# Reshaping an antibody against ribosomal protein bS6

The surface our antibody covers has two parts: a pair of helical stretches, where hydrophobic side chains lie among charged ones, and neighboring polar loops rich in aspartate. It belongs to small ribosomal subunit protein bS6 from Limosilactobacillus fermentum.

Here is the target: METRKYEITYIIRPDIEESAKSELVARFDKILADNGATVVDSADWDTRRFAYQIGKYTEGTYHIVNVTADSDASLNEFDRLAKFSDDILRHMIVKRG

And here is the starting antibody Fv: VH: EVQLVESGGGLVQPGGSLKLSCAASGFTFSSYYMNWVRQAPGKGLEWVARIRTKSFDYDTYYADSVKDRFTISRDDSKNTAYLQMNNLKTEDTAVYYCARSDSPFFRAFDYWGQGTLVTVSS VL: QTVVTQEPSLTVSPGGTVTLTCGSSTGAVGDDYLVNWVQQKPGQAPRGLIGSGGFRLSGTPARFSGSLLGGKAALTLSGVQPEDEAEYYCLLYGDNIYVFGGGTKLTVL

Here is the predicted structure of the unmutated complex.
Amino acid sequence: METRKYEITYIIRPDIEESAKSELVARFDKILADNGATVVDSADWDTRRFAYQIGKYTEGTYHIVNVTADSDASLNEFDRLAKFSDDILRHMIVKRG
Amino acid sequence: EVQLVESGGGLVQPGGSLKLSCAASGFTFSSYYMNWVRQAPGKGLEWVARIRTKSFDYDTYYADSVKDRFTISRDDSKNTAYLQMNNLKTEDTAVYYCARSDSPFFRAFDYWGQGTLVTVSS
Amino acid sequence: QTVVTQEPSLTVSPGGTVTLTCGSSTGAVGDDYLVNWVQQKPGQAPRGLIGSGGFRLSGTPARFSGSLLGGKAALTLSGVQPEDEAEYYCLLYGDNIYVFGGGTKLTVL
Repeated sequence: METRKYEITYIIRPDIEESAKSELVARFDKILADNGATVVDSADWDTRRFAYQIGKYTEGTYHIVNVTADSDASLNEFDRLAKFSDDILRHMIVKRG
Repeated sequence: EVQLVESGGGLVQPGGSLKLSCAASGFTFSSYYMNWVRQAPGKGLEWVARIRTKSFDYDTYYADSVKDRFTISRDDSKNTAYLQMNNLKTEDTAVYYCARSDSPFFRAFDYWGQGTLVTVSS
Repeated sequence: QTVVTQEPSLTVSPGGTVTLTCGSSTGAVGDDYLVNWVQQKPGQAPRGLIGSGGFRLSGTPARFSGSLLGGKAALTLSGVQPEDEAEYYCLLYGDNIYVFGGGTKLTVL
């Protein structure tokens, strides 16, 4: 019954090929939807330089997904899969309501 | 349509060398990791090696059973991956397949070639 | 050394349901590894069946589903067809290394 709002930010390596990035985003949006979330929007925010290097990278593309969900299942699956990706430098999930 | 075609298999004596090729078509080869997987007669599958893309400096990973004897490589201008096999042993006898993957996450081993037979015998 | 264990063989009647499992000697499958499933029919090259996250790969019928169960991976076939007779391999990924299970021979009788 209780609907929760989440903001997911993940940072994509800047040297990813554009077609591979599009597929990455589409597949993570599908993971969220298949595990009980409604994807409200999913969009690149900006490419930003980091205060500290992440591996060999000094910058990355921030992608932001806003979802609603009745449970944490979709977020848990997102978290599990994102940590194995070679293309995601960092991610964070923030509850917004 | 995605196609992978292996070649270069054959009969070789123990201690010998052989180089396999995997010609790719129907996809953006330079965006995919390439893998070799082998299958000894009547046995299961064994992953052998992986090479990543240019943006990862073409780094490579090997199964312990072939480390220091086999070298995976790629030529993106020819859409071809290679497996250089040195100091071959009888236990290396197998059908060798190439298969693509991208991130280890989504499309690992979705398409395979038909295989090329390597026979190592005296 | 990671050992990946699958049932050596299973039998199912046409139209039946069967679940193949995949376990690891060195960790819980969902937590420490990503899982893919590969199908190999007799005399043929393997093909990808289920990708990480449970995605059906191109050409995989809807009767195949992948899941995680009690620290193991599971491949469930519902409404099994005679053409599903094949060997099924799970493929684990962790620490930049792939390890195949020994394979499950599925017989449809």

Every structure and binding effect we discuss comes from calculation rather than experiment. Numbering is sequential along each chain. Antibody residues carry VH or VL, and residues without that label belong to the target.

At the start, VH Phe105 and VH Phe106 lie against the helices around Phe28 and Ile31, while VL Leu34 and VL Tyr93 meet Phe84. Over at the loops, VH Tyr33, VH Arg52 and VH Phe56 gather around Asp86. Each mutant is built on, and compared with, the best design so far, which we call the template.

## 1. VH p.Ser31Glu and VH p.Pro104Trp

We begin with VH p.Ser31Glu in CDR-H1 and VH p.Pro104Trp in CDR-H3, and predicted affinity decreases sharply. In the template, the serine hydrogen-bonds to Glu17 and the proline grazes Phe84 and Asp86. The mutant cannot be placed reliably, so its contacts are unknown. Glutamate might repel Glu17, or tryptophan might be too bulky, but we cannot separate the two. We keep the starting design.

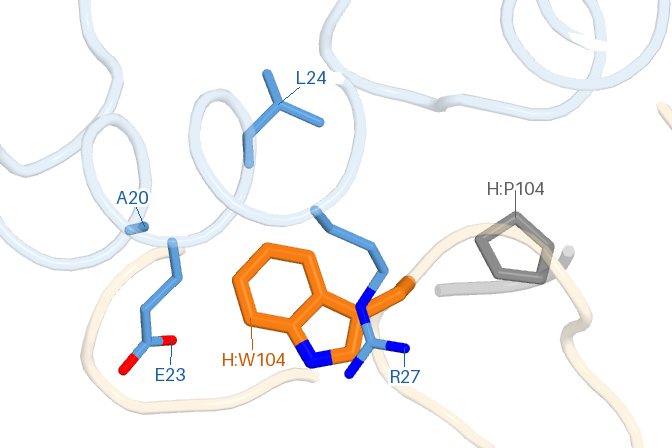
VH p.Pro104Trp, with the old binder laid onto the new pose, shows the old side chain in gray, the new in orange, and target Ala20, Glu23, Leu24 and Arg27 in blue. Each close-up shows one of several predicted models, with close polar atoms joined by dashes; the text goes by what most predictions agree on, which may be fewer bonds.

## 2. VH p.Pro104Ser

With VH p.Pro104Ser alone, we get a better predicted binder. Where proline only brushes the target, serine hydrogen-bonds to Ser85 and Asp87, and its backbone also bonds to Asp87. Next door, VH Ser103 gains hydrogen bonds to Asp87 and the backbone of Asp86, and VH Phe105 settles against Phe84. Proline restricts the backbone and has no amide hydrogen, so a small polar replacement plausibly lets CDR-H3 fit this acidic loop. This mutant becomes the template.

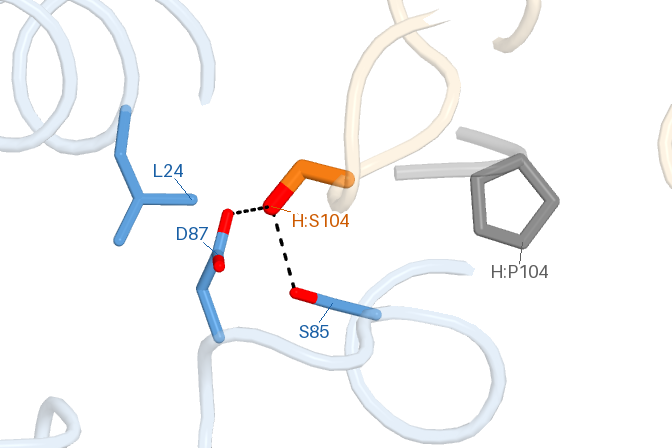
VH p.Pro104Ser is shown with target Leu24, Ser85 and Asp87, the old binder overlaid on the new pose.

## 3. VH p.Ser55Tyr and VH p.Arg107Tyr

Together, VH p.Ser55Tyr in CDR-H2 and VH p.Arg107Tyr in CDR-H3 are predicted to destabilize the complex severely. VH Tyr55 rests against Arg13 and Asp15 and bonds to Tyr57, but gives up serine's hydrogen bonds to the first two. VH Tyr107 loses arginine's salt bridge to Glu23 and reaches Phe84 and Asp86 instead, while the backbone bond between VH Ser103 and Asp86 disappears. CDR-H3 seems displaced, though either change could be responsible. Neither is kept.

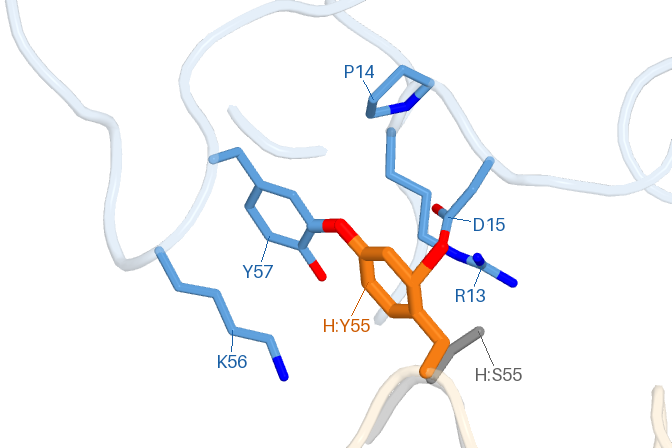
VH p.Ser55Tyr appears with target Arg13, Pro14, Asp15, Lys56 and Tyr57.

## 4. VH p.Phe105Trp

Next comes VH p.Phe105Trp in CDR-H3, which leaves predicted affinity about the same. Both rings lie against Phe84 and Asp86, and tryptophan adds a hydrogen bond to the Phe84 backbone. There appears to be room for a larger ring, but an extra bond need not bring a net gain. The template stays.

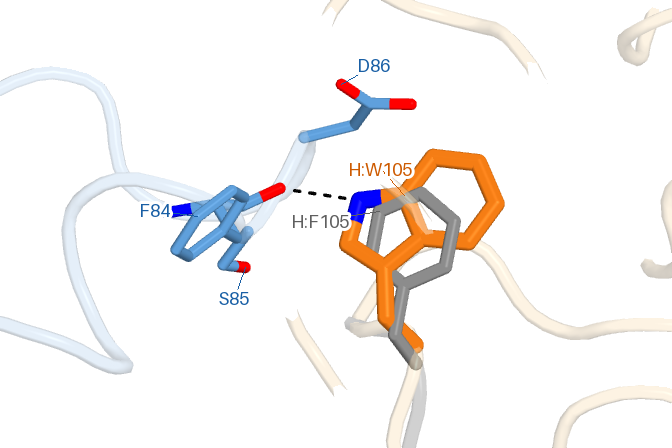
VH p.Phe105Trp is drawn beside target Phe84, Ser85 and Asp86.

## 5. VL p.Asp32Gly

In CDR-L1, VL p.Asp32Gly gives a comparable predicted binder. Aspartate and glycine both just skim Phe84, so there is probably little to lose here. Elsewhere, VH Phe105 moves from Phe84 and Asp86 toward Leu24, Arg27 and Phe28, with no evident net effect. We leave the template as it is.

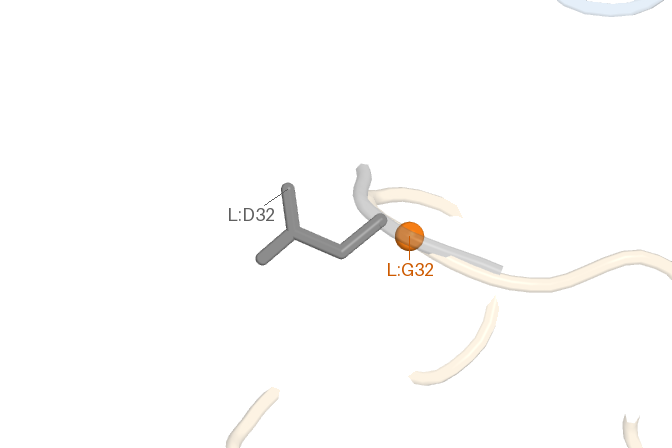
VL p.Asp32Gly is shown with no target residue near enough to draw.

## 6. VH p.Ser55Lys and VL p.Tyr93Val

The mutant combining VH p.Ser55Lys with VL p.Tyr93Val, in CDR-L3, is expected to be a weaker binder. Lysine gains a salt bridge to Glu17, but puts a positive charge beside Arg13, where serine offers a hydrogen bond. Valine scarcely reaches Phe84, against which tyrosine rests, and VH Phe105 loses Phe84 and Asp86. Charge repulsion and lost aromatic contact are both plausible costs. We drop both changes.

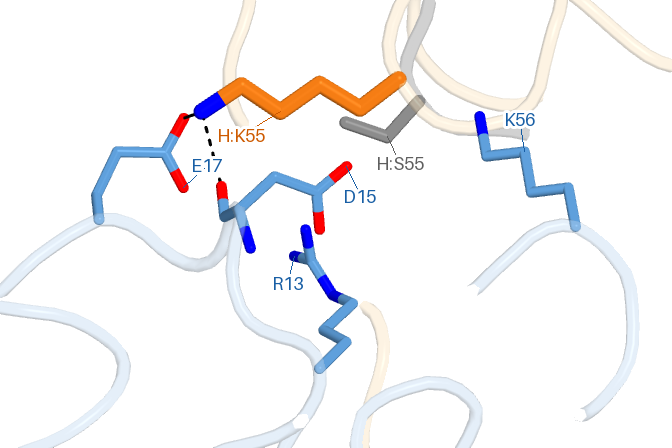
VH p.Ser55Lys sits among target Arg13, Asp15, Glu17 and Lys56.

## 7. VL p.Gly30Glu

The CDR-L1 change VL p.Gly30Glu is predicted neither to stabilize nor to destabilize the complex appreciably. Both residues hydrogen-bond to Arg80 through their backbone, which may be why the side chain matters little. A new backbone bond from VL Asp31 to Lys83 brings no clear benefit, and the template is unchanged.

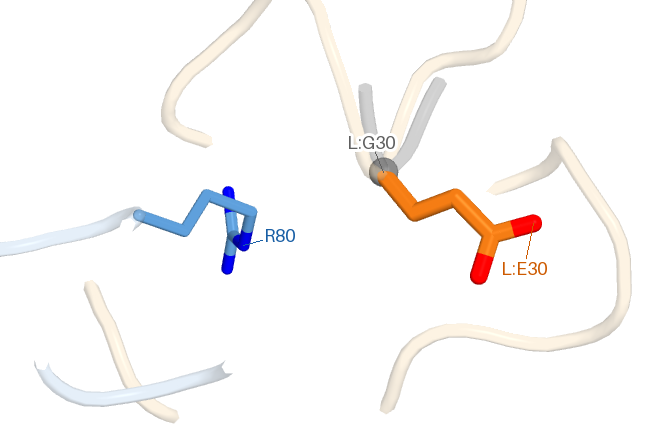
VL p.Gly30Glu is pictured with target Arg80.

## 8. VH p.Phe105Tyr and VL p.Asp32Gly

When we pair VH p.Phe105Tyr with VL p.Asp32Gly, predicted affinity increases. Tyrosine keeps the ring contacts with Phe84 and Asp86, extends them to Ser85, and hydrogen-bonds to Asp86. VL Gly32, like the aspartate before it, hardly meets Phe84. Because the glycine alone is neutral in mutant 5, the likelier contributor is tyrosine, whose hydroxyl suits a carboxylate, although the changes could cooperate. Both enter the template.

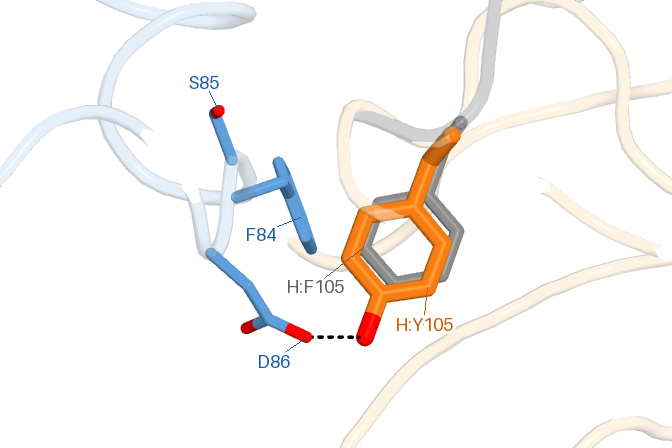
VH p.Phe105Tyr is seen with target Phe84, Ser85 and Asp86.

## 9. VH p.Arg52His and VH p.Ser103Glu

Now we take VH p.Arg52His in CDR-H2 with VH p.Ser103Glu in CDR-H3, and obtain a far poorer predicted binder. Histidine leaves only a glancing contact where arginine forms a salt bridge to Asp86. Glutamate forfeits serine's hydrogen bonds to Asp86 and Asp87 and brings its negative charge close to Asp87. VH Tyr105 also loses Phe84 and Ser85. Both changes appear to spoil the charge match with this loop, in unknown proportions, and neither goes forward.

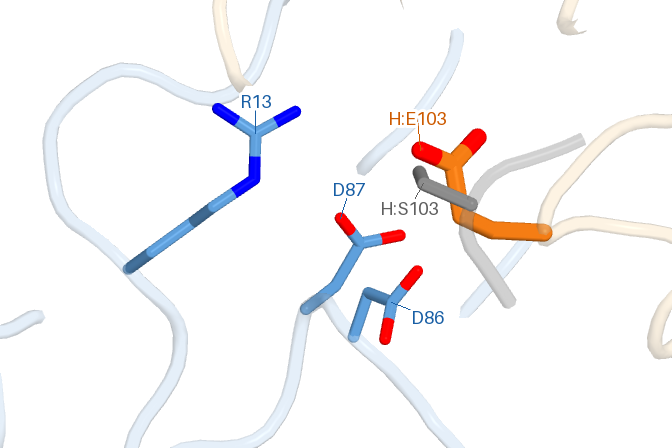
VH p.Ser103Glu is displayed with target Arg13, Asp86 and Asp87.

## 10. VL p.Tyr93Val

On its own, VL p.Tyr93Val is predicted to destabilize the complex. The tyrosine ring leans on Phe84, whereas valine makes no lasting contact with the target. Some contacts appear elsewhere, including VL Leu34 with Leu81, but CDR-H3 loses part of its hold on Ser85, Asp86 and Asp87. Valine is probably too short, which may also account for some of the loss in mutant 6. We retain tyrosine.

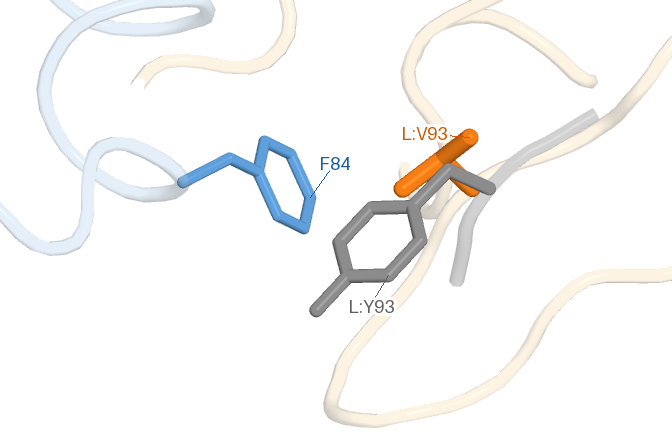
VL p.Tyr93Val is shown alongside target Phe84.

## 11. VH p.Arg107Asn

The mutant carrying VH p.Arg107Asn is expected to be a stronger binder. Arginine forms a salt bridge with Glu23, but also sits near the positive Arg27. Neutral asparagine can both donate and accept hydrogen bonds, and it bonds to each of them. VH Ser103 gains a bond to Arg13 as well. Relief from repulsion, with these new bonds, seems to outweigh the lost salt bridge. We adopt this as the template.

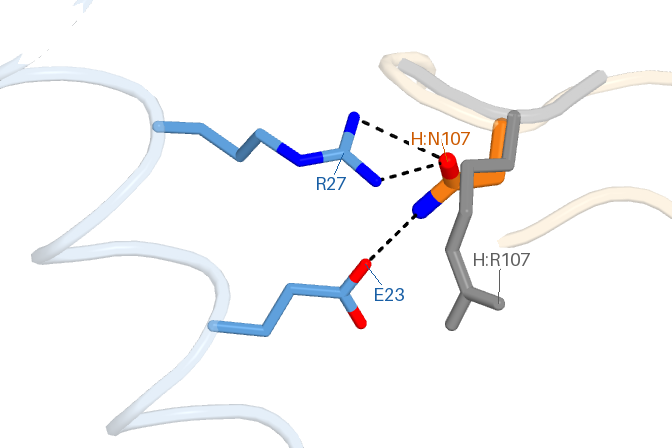
VH p.Arg107Asn appears beside target Glu23 and Arg27.

## 12. VL p.Gly32Phe

With VL p.Gly32Phe, predicted affinity decreases. Glycine lightly brushes Phe84, but phenylalanine finds no stable partner. Meanwhile VH Tyr105 loses Asp86, VH Ser104 loses its backbone bond to Asp87, and VH Asp102 approaches the like-charged Glu23. Since this position tolerates aspartate and glycine, the bulky ring may be shifting the antibody's fit. Glycine stays.

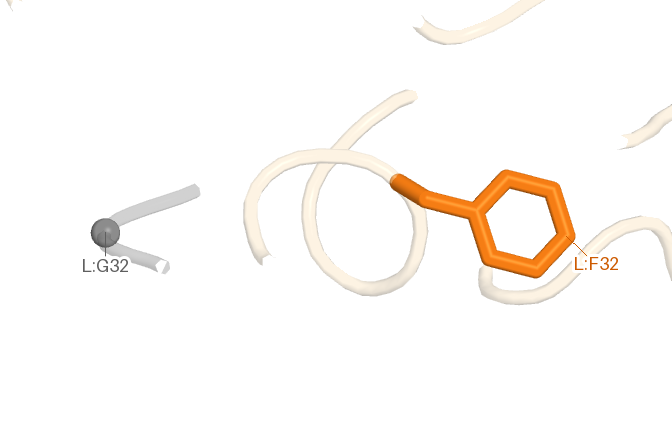
VL p.Gly32Phe is shown with the old binder overlaid on the new pose and no target residue close enough to include.

## 13. VL p.Tyr33Met

One position along, VL p.Tyr33Met yields a similar predicted binder. The hydrogen bond to Arg80 comes from the backbone and survives the swap, suggesting that the ring contributes little. Elsewhere, VH Asp57 gains a salt bridge to Lys56 and VH Tyr105 loses touch with Ser85. We do not carry the change forward.

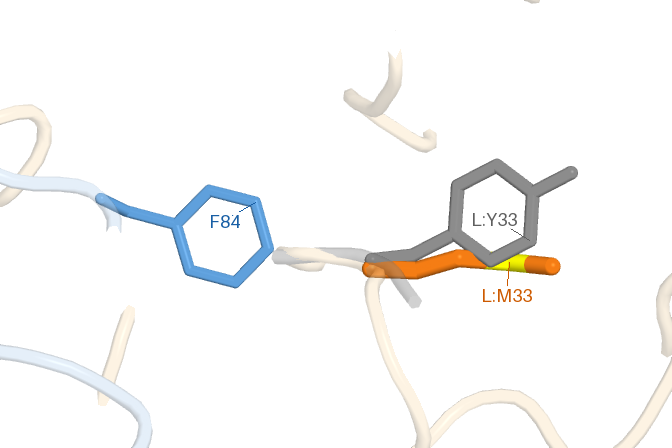
VL p.Tyr33Met is drawn with target Phe84.

## 14. VL p.Phe55Trp

For VL p.Phe55Trp, in CDR-L2, predicted affinity holds roughly steady. Phenylalanine lies along Arg27 and Lys30, while tryptophan keeps Arg27 and exchanges Lys30 for Ile31 and Leu81. VH Ser104 gains hydrogen bonds, but those from VH Asn107 to Glu23 and VH Ser103 to Arg13 vanish. The gains and losses may cancel, and the template stands.

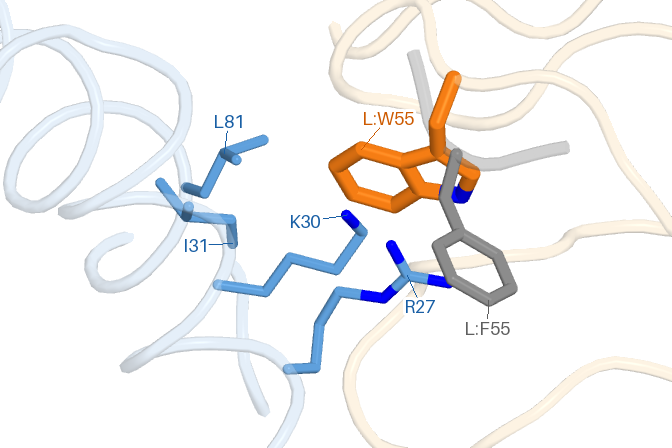
VL p.Phe55Trp is pictured among target Arg27, Lys30, Ile31 and Leu81.

## 15. VH p.Tyr105Gly

The change VH p.Tyr105Gly produces a poorer predicted binder. Tyrosine spans Phe84, Ser85 and Asp86 and hydrogen-bonds to the last, whereas glycine maintains no contact. Neighboring residues gain backbone bonds to Ser85 and Asp87, apparently too little to replace the ring. We keep tyrosine.

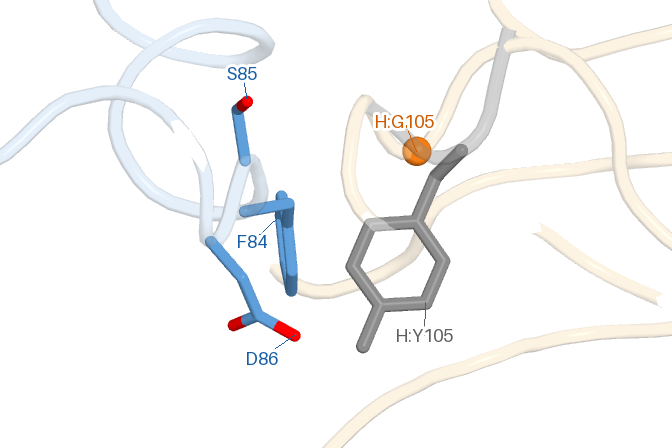
VH p.Tyr105Gly is seen next to target Phe84, Ser85 and Asp86.

## What this surface asks of a binder

The best design is mutant 11, which carries VH p.Pro104Ser, VH p.Phe105Tyr, VH p.Arg107Asn and VL p.Asp32Gly. It is expected to be a much stronger binder than the starting antibody, and its interface is modelled with confidence.

Here is its sequence: VH: EVQLVESGGGLVQPGGSLKLSCAASGFTFSSYYMNWVRQAPGKGLEWVARIRTKSFDYDTYYADSVKDRFTISRDDSKNTAYLQMNNLKTEDTAVYYCARSDSSYFNAFDYWGQGTLVTVSS VL: QTVVTQEPSLTVSPGGTVTLTCGSSTGAVGDGYLVNWVQQKPGQAPRGLIGSGGFRLSGTPARFSGSLLGGKAALTLSGVQPEDEAEYYCLLYGDNIYVFGGGTKLTVL

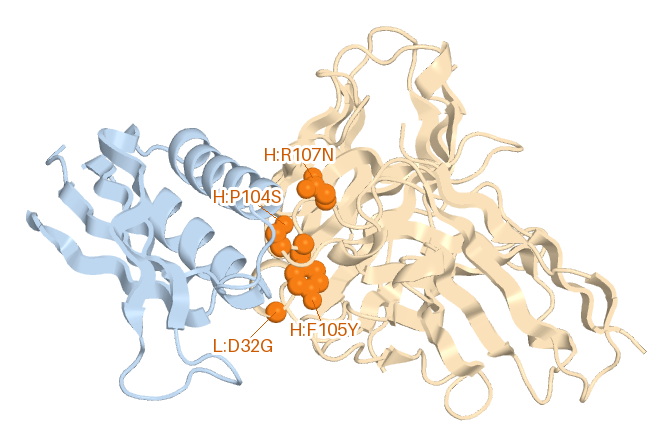
The whole final complex shows the target in pale blue and the binder in pale orange, with side chains that differ from the start as orange spheres.

At the acidic loop from Ser85 to Asp87, the predictions favor hydrogen-bonding partners: small polar residues at VH positions 103 and 104, and an aromatic ring, preferably tyrosine, at VH position 105. VH Arg52 supplies the opposite charge to Asp86, supported by VH Tyr33 and VH Phe56. Where target charges are mixed, the predictions favor neutral polar side chains, with VH Asn107 bridging Glu23 and Arg27 and, less certainly, VH Ser55 bridging Arg13 and Asp15.

On the helices, they favor a ring at VL position 93 against Phe84. VH Phe106 covers Arg27, Phe28 and Ile31, although no mutant tests it, and VL position 55 accepts phenylalanine or tryptophan. CDR-L1 reaches Arg80 through its backbone and tolerates some variation.

The predictions argue against proline at VH position 104, stripping the rings from VH Tyr105 or VL Tyr93, and a bulky ring at VL position 32. On the evidence of paired changes only, they also discourage giving up VH Arg52 or placing a like charge beside Asp87 or Arg13.